# Fitting a minibinder to a greasy patch with charged edges

Exposed aromatic and aliphatic side chains offer a binder plenty to bury, but charged neighbors complicate the job: cover them without supplying a partner and they lose water for nothing. That is the problem at this site on a putative phage metallopeptidase domain-containing protein from Porcincola intestinalis. The structures and outcomes here are computed predictions, unverified by experiment.

Target sequence: MSKEPERAYLSDEFSKMGKEIIDGHADLQFITELGLTIGFLTSNKLKKHDGMAVFADCRKVSEFYKQEFVPFDFLITVYQNTCEFAHFTEKEYRILLYHELLHVGAKQNEKTGEVSMFVRPHDVQEFRTIIDQFGIDWATKGIRPSDSVHAGKFVGELYDEGEDTEEKTGEEDQIQA

The starting binder, 69 residues long: MPKMTRQDVGIAVFVVLQRPVDEGRLTEAEALEVGDDALEFHRDRGGDVTADEVVDRAARFLERVLARN

Computed backbone of the complex, before any changes:
Amino acid sequence: MSKEPERAYLSDEFSKMGKEIIDGHADLQFITELGLTIGFLTSNKLKKHDGMAVFADCRKVSEFYKQEFVPFDFLITVYQNTCEFAHFTEKEYRILLYHELLHVGAKQNEKTGEVSMFVRPHDVQEFRTIIDQFGIDWATKGIRPSDSVHAGKFVGELYDEGEDTEEKTGEEDQIQA
Amino acid sequence: MPKMTRQDVGIAVFVVLQRPVDEGRLTEAEALEVGDDALEFHRDRGGDVTADEVVDRAARFLERVLARN
């Protein structure tokens, strides 16, 4: 029983919610503009990473799978039992889906129109006690917490997927209480 | 009542195969064998299969393919 294969299913409900989120957020408009396709799945799997429950993940679909089996550029899986155990409301599901959609990365070559796709890492990774006490920009002298977007952007620039780092095919996302 | 589409089958197969292929335990040609078997299963039943049945079939076929070598 514990060795059952992973199971996931297309979700019309999450697909509708995901589309509404894409349409409602300027930072996601590139998904529609570039014609990227996102599949939204649910899974009954209880997934853990480093001992912590995983609520969702985002995976880039390789060209092989797209041509043969899966007609999506990215797949977002929601681990619905985990979300239900945490008593997710509709608001929290929308935050989770927005979070996963932020992992979608793409660049378009202006001359050829070719689209390069990748999974964006989180802007920051930090201990809760540091965030709670000092914010996310504590190492940046003289910068207010609202300027933490710049530190996250700076980290993103260090990991620009269009230049050299395409080793990772997906991100697992956890929410710590 | 819910009939799986060919797309549903493809997603189920992808989920089963992704890790073994990424780990180099399965070639893309071998992944095609597993996928084609699942698609044939779906077609032979006129789409009247559940996602669990497709996953179980793909997983069992995968085990046979892995056991070859």

Binder helix 1 lies across the target's Leu10, Leu41, Tyr65 and Val70. Helix 2 meets target Phe64, Glu68 and Phe69, while helix 3 follows the target's N-terminal loop at Pro5, Arg7 and Tyr9. Each mutant is built on and compared with the template, the best design so far. All mutations are in the binder.

## 1. L32F and L39D

In terms of binding, L32F with L39D presumably leaves the binder on par with the template. Leu32 packs against target Phe64 and Glu68, whereas Phe32 keeps only Glu68. Asp39 gives up leucine's contact with target Phe69, but binder Leu17 picks up that ring, which may compensate. The template stays.

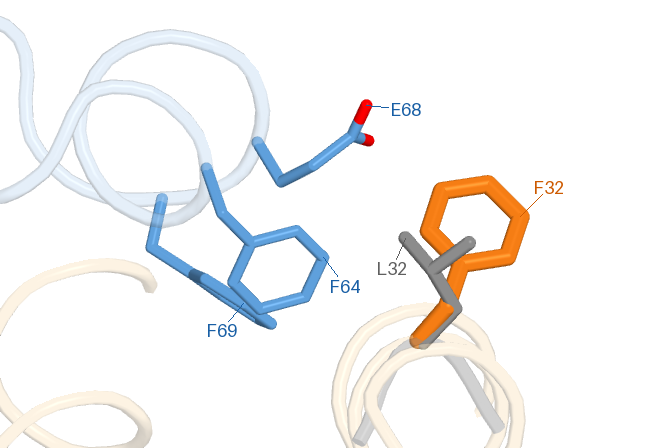
L32F beside target Phe64, Glu68 and Phe69, with the old side chain gray, the new one orange and target residues blue. Only one of the repeated predictions is pictured each time, with dashes for its possible hydrogen bonds; the text counts only contacts that most of the models share.

## 2. F14Y and L32K

If F14Y and L32K are introduced, the predicted verdict is a large improvement. Tyr14 keeps phenylalanine's contacts with target Tyr65, Val70 and Leu75, though not Val61. Lys32 packs on target Phe64 and Glu68 as leucine does, and adds a salt bridge to Glu68. Lysine's greasy stem and charged tip plausibly suit this border, but either mutation could be responsible. Both enter the template.

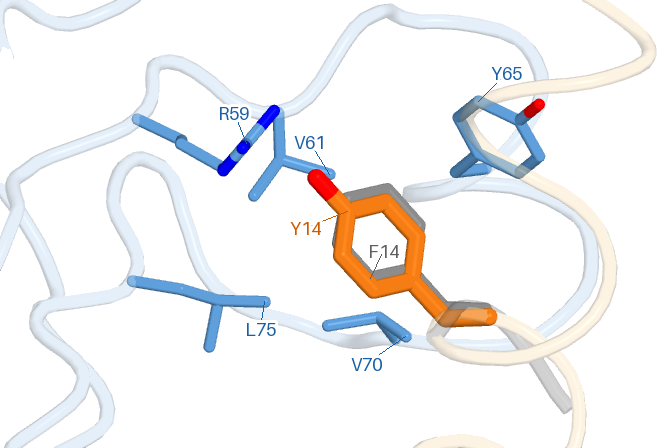
F14Y among target Arg59, Val61, Tyr65, Val70 and Leu75.

## 3. E28S and D52N

The E28S/D52N mutant is predicted to reduce affinity sharply. Ser28 still touches target Phe64, as Glu28 does. On helix 3, Asn52 trades aspartate's salt bridge with target Arg7 for a hydrogen bond. The lost charge is a likely culprit, although the shorter side chain at 28 may contribute. Neither mutation is kept.

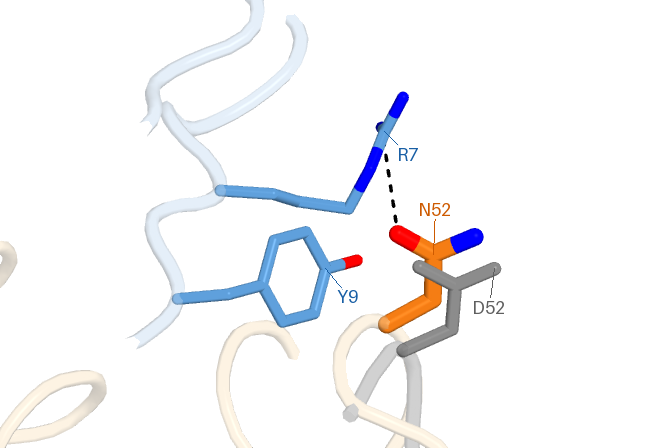
D52N next to target Arg7 and Tyr9.

## 4. K32E and D56N

Here's my read on K32E with D56N: probably a large loss in affinity. Glu32 retains target Phe64 but puts a negative charge beside target Glu68, where lysine makes a salt bridge, so repulsion is a reasonable inference. Asp56 has no steady contact in this template, and Asn56 only grazes target Pro5. The template is unchanged.

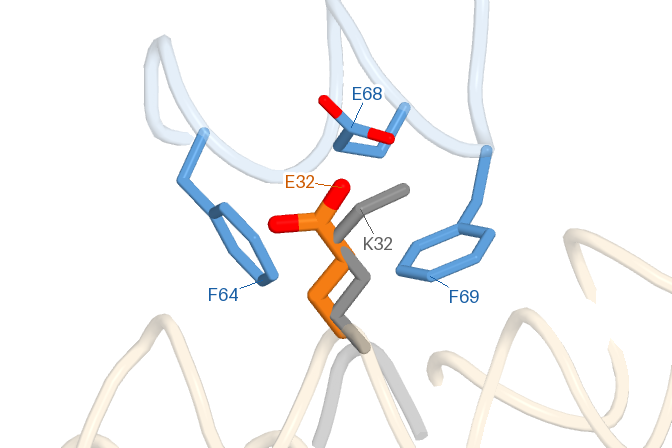
K32E with target Phe64, Glu68 and Phe69.

## 5. I11L and K32F

Together, I11L and K32F presumably make the binder far inferior to the template. Ile11 normally nestles against target Leu10, Leu41 and Val70, and Lys32 pairs with target Glu68. The mutant's position on the target is too uncertain to read new contacts. Leucine's different branching might fit poorly, but the cause is unresolved, and both mutations are dropped.

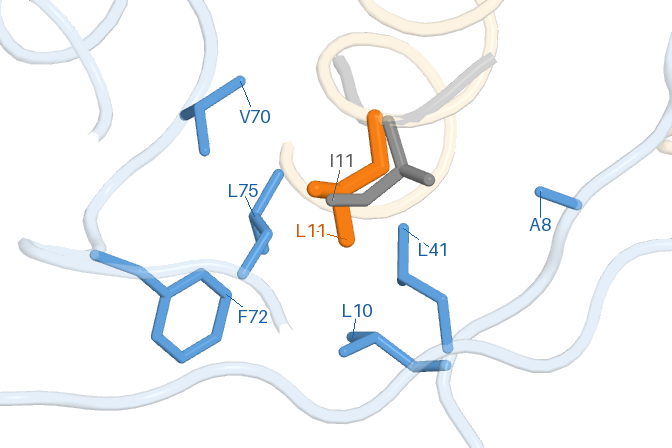
I11L amid target Leu10, Leu41, Val70, Phe72 and Leu75.

## 6. V15K and D36F

With V15K and D36F, the expected verdict for binding is no change. Val15 simply packs on target Glu6; Lys15 adds a salt bridge to it, packing on target Ala8 and a hydrogen bond to target Thr77. Phe36 replaces an acid near target Glu68 with a ring that packs on Glu68 and Phe69. However, binder Lys32 loses its Glu68 salt bridge, so gains and losses may cancel. The template stands.

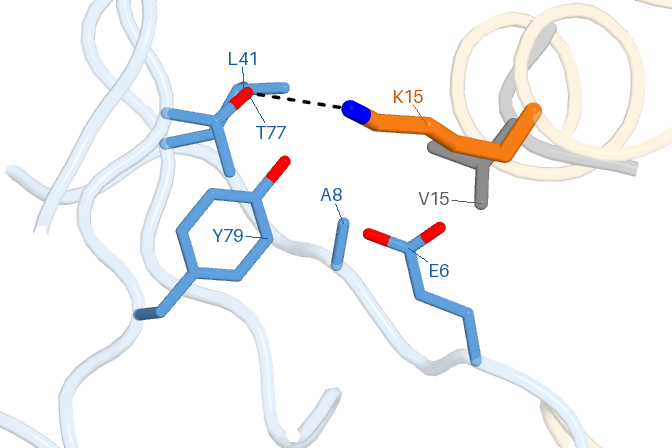
V15K near target Glu6, Ala8 and Thr77.

## 7. V13F and A51I

The V13F/A51I pair is modelled as affinity-reducing. Phe13 keeps valine's contact with target Phe69 and reaches Tyr65 too. Ile51 keeps alanine's contact with target Tyr9 and adds Arg7. The contacts don't explain the loss, though the extra bulk could be awkward to accommodate. Neither change goes forward.

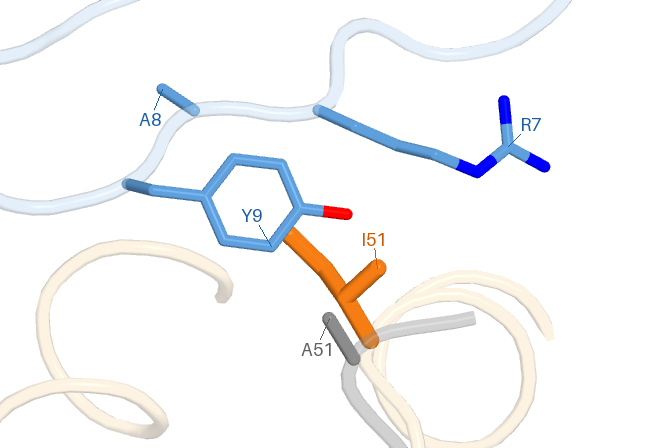
A51I alongside target Arg7, Ala8 and Tyr9.

## 8. E28V and D52F

My read on E28V with D52F is a probable loss in affinity. Val28 packs on target Phe64 just as glutamate does. Phe52 only brushes target Arg7, abandoning aspartate's salt bridge. This echoes mutant 3 and again suggests that charge matters, but both mutants also alter position 28. The template stays.

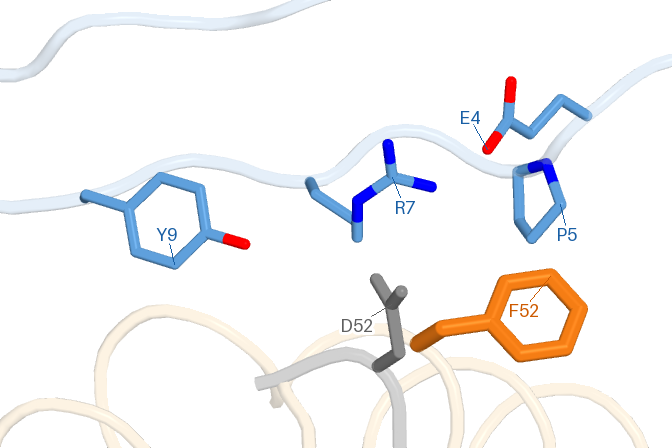
D52F facing target Pro5, Arg7 and Tyr9.

## 9. Q7K and D8Q

For binding, Q7K with D8Q is presumably on par with the template. Lys7 lies against target Leu10, Pro71 and Phe72 as glutamine does, probably because both offer a run of methylene groups. Position 8 skims target Leu10 either way. The pair is not adopted.

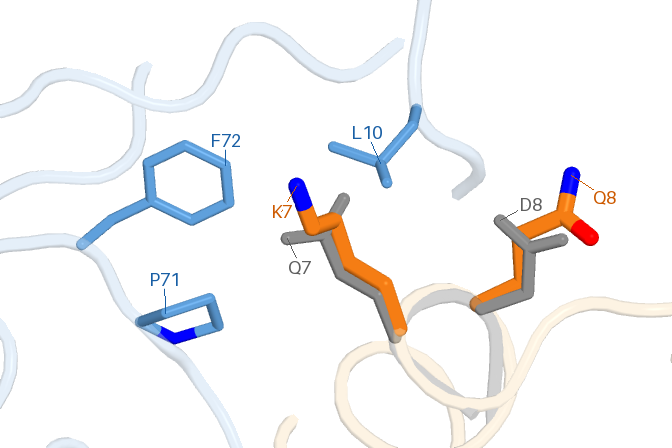
Q7K and D8Q by target Leu10, Pro71 and Phe72.

## 10. I11V and G35F

Introduce I11V and G35F, and the computed verdict is improvement. Val11 keeps target Leu10 and Leu41 while exchanging Val70 for Phe72. Gly35 hardly reaches target Phe69, but Phe35 packs on Tyr65, Phe69 and Val70. Binder Lys32 moves from target Phe64 and Glu68 to Phe69. Filling the space above glycine with a ring is an appealing explanation, though valine's share is unknown. Both mutations join the template.

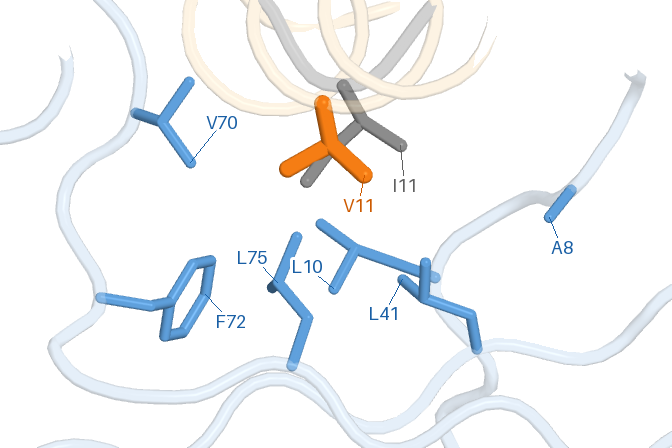
I11V surrounded by target Leu10, Leu41, Val70 and Phe72.

## 11. R6K and D52W

The R6K/D52W mutant is expected to reduce affinity. Arg6 hydrogen-bonds to the backbone of target Glu68, while Lys6 finds no stable partner. Trp52 packs on target Arg7 but forfeits aspartate's salt bridge there and its hydrogen bond to target Tyr9. Binder Asp56 also loses the salt bridge it makes with Arg7 in this template. Packing seems a poor substitute for these polar links, and neither mutation is kept.

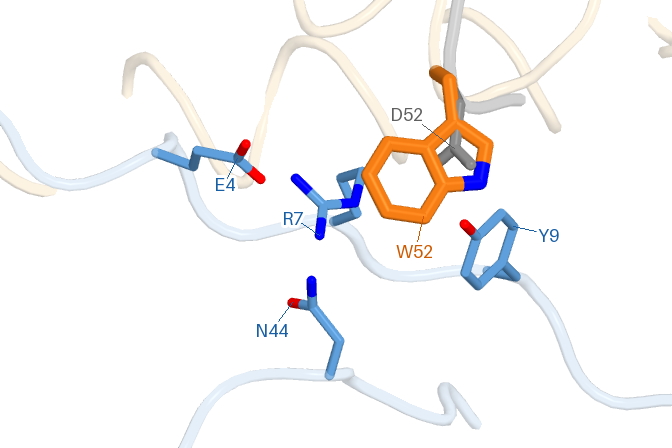
D52W with target Glu4, Arg7, Tyr9 and Asn44.

## 12. Q7K and A51P

Here's how I read Q7K with A51P: probably a gain in affinity. Lys7 preserves glutamine's packing on target Leu10, Pro71 and Phe72, and Pro51 sits on target Tyr9 as alanine does, so the contacts offer no explanation. Proline might steady the start of helix 3 or fit the tyrosine ring better. The earlier neutral result with Q7K points toward proline, but involved a different template and partner mutation. Both are carried forward.

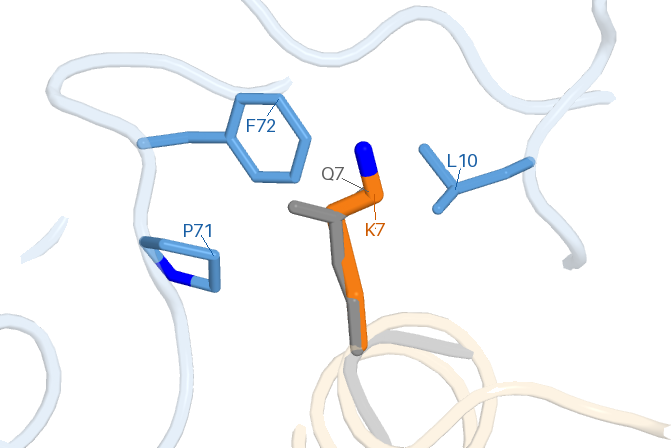
Q7K against target Leu10, Pro71 and Phe72.

## 13. G10L and K32A

G10L with K32A presumably binds about as well as the template. Gly10 grazes target Phe69 and Val70, whereas Leu10 on the binder packs on Phe69. Ala32 retains lysine's contact with that ring, while binder Leu39 loses its own. Lys32 has no salt bridge in this template, which may be why it looks replaceable. The template is retained.

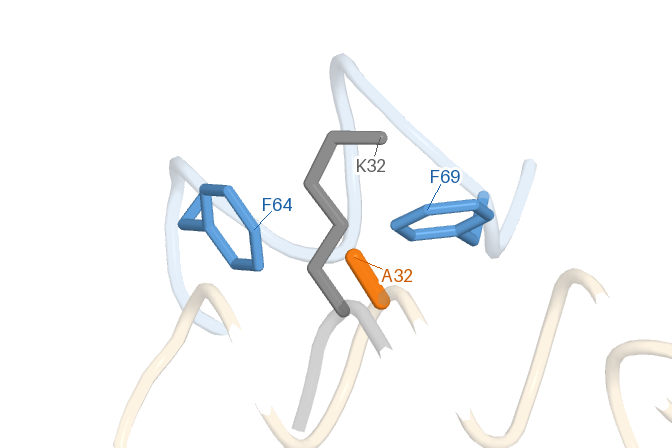
K32A near target Phe64 and Phe69.

## 14. D8Q and D37E

If D8Q and D37E go in, the predicted verdict is no change. Gln8, like aspartate, only just meets target Leu10, and neither acid at position 37 on helix 2 holds a target contact. Both positions seem peripheral, and the template stays.

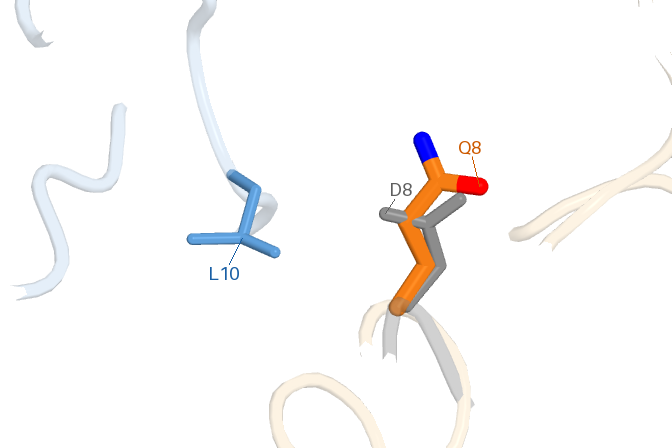
D8Q beside target Leu10.

## 15. D8S and D52E

The D8S/D52E mutant is modelled as affinity-neutral. Ser8 remains at the fringe of target Leu10. Glu52 only grazes target Arg7 and Tyr9, without aspartate's salt bridge or hydrogen bond. It does keep the negative charge, unlike asparagine, phenylalanine and tryptophan, so a nearby acid may be enough. Neither mutation is adopted.

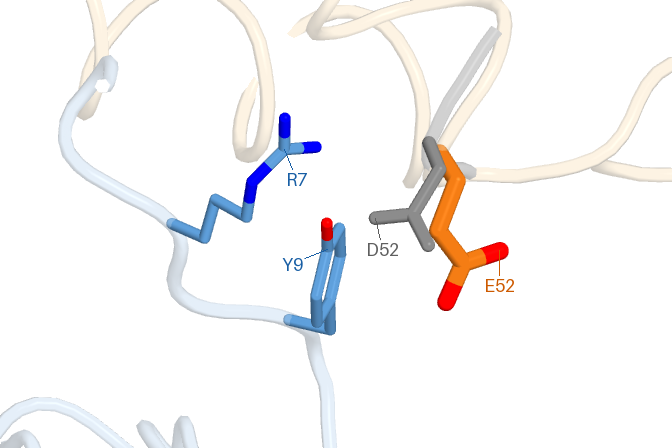
D52E opposite target Arg7 and Tyr9.

## What the target wants

The best design is mutant 12, carrying Q7K, I11V, F14Y, L32K, G35F and A51P. It is predicted to bind far better than the start, with a confidently modelled interface.

Final sequence: MPKMTRKDVGVAVYVVLQRPVDEGRLTEAEAKEVFDDALEFHRDRGGDVTPDEVVDRAARFLERVLARN

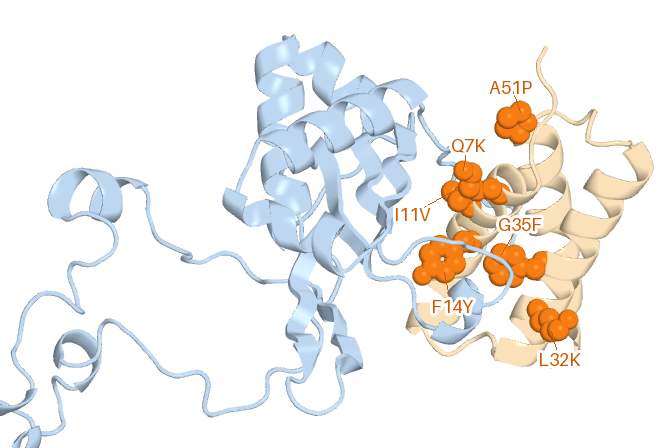
The final complex, with the target pale blue, the binder pale orange and side chains that differ from the start as orange spheres.

The predictions favor a hydrophobic center built from helices 1 and 2. Binder position 11 suits a β-branched residue against target Leu10, Leu41 and Phe72. Tyr14 covers target Val61, Tyr65, Val70 and Leu75, and Phe35 meets target Tyr65, Phe69 and Val70. At the edge, a long polar side chain at binder position 7 lies along target Pro71 and Phe72.

On helix 3, they favor an acid at 52 near target Arg7, supported by Asp56, and a compact residue such as proline at 51 against target Tyr9. Binder positions 8 and 37 look tolerant, as does 32 once Phe35 is in place.

The changes to avoid are removing the charge at 52 and putting an acid at 32 beside target Glu68. Leucine at 11, extra bulk at 13 and 51, shorter side chains at 28, and R6K or D56N also deserve caution. Each appears only in a pair, so its individual effect on predicted affinity remains uncertain.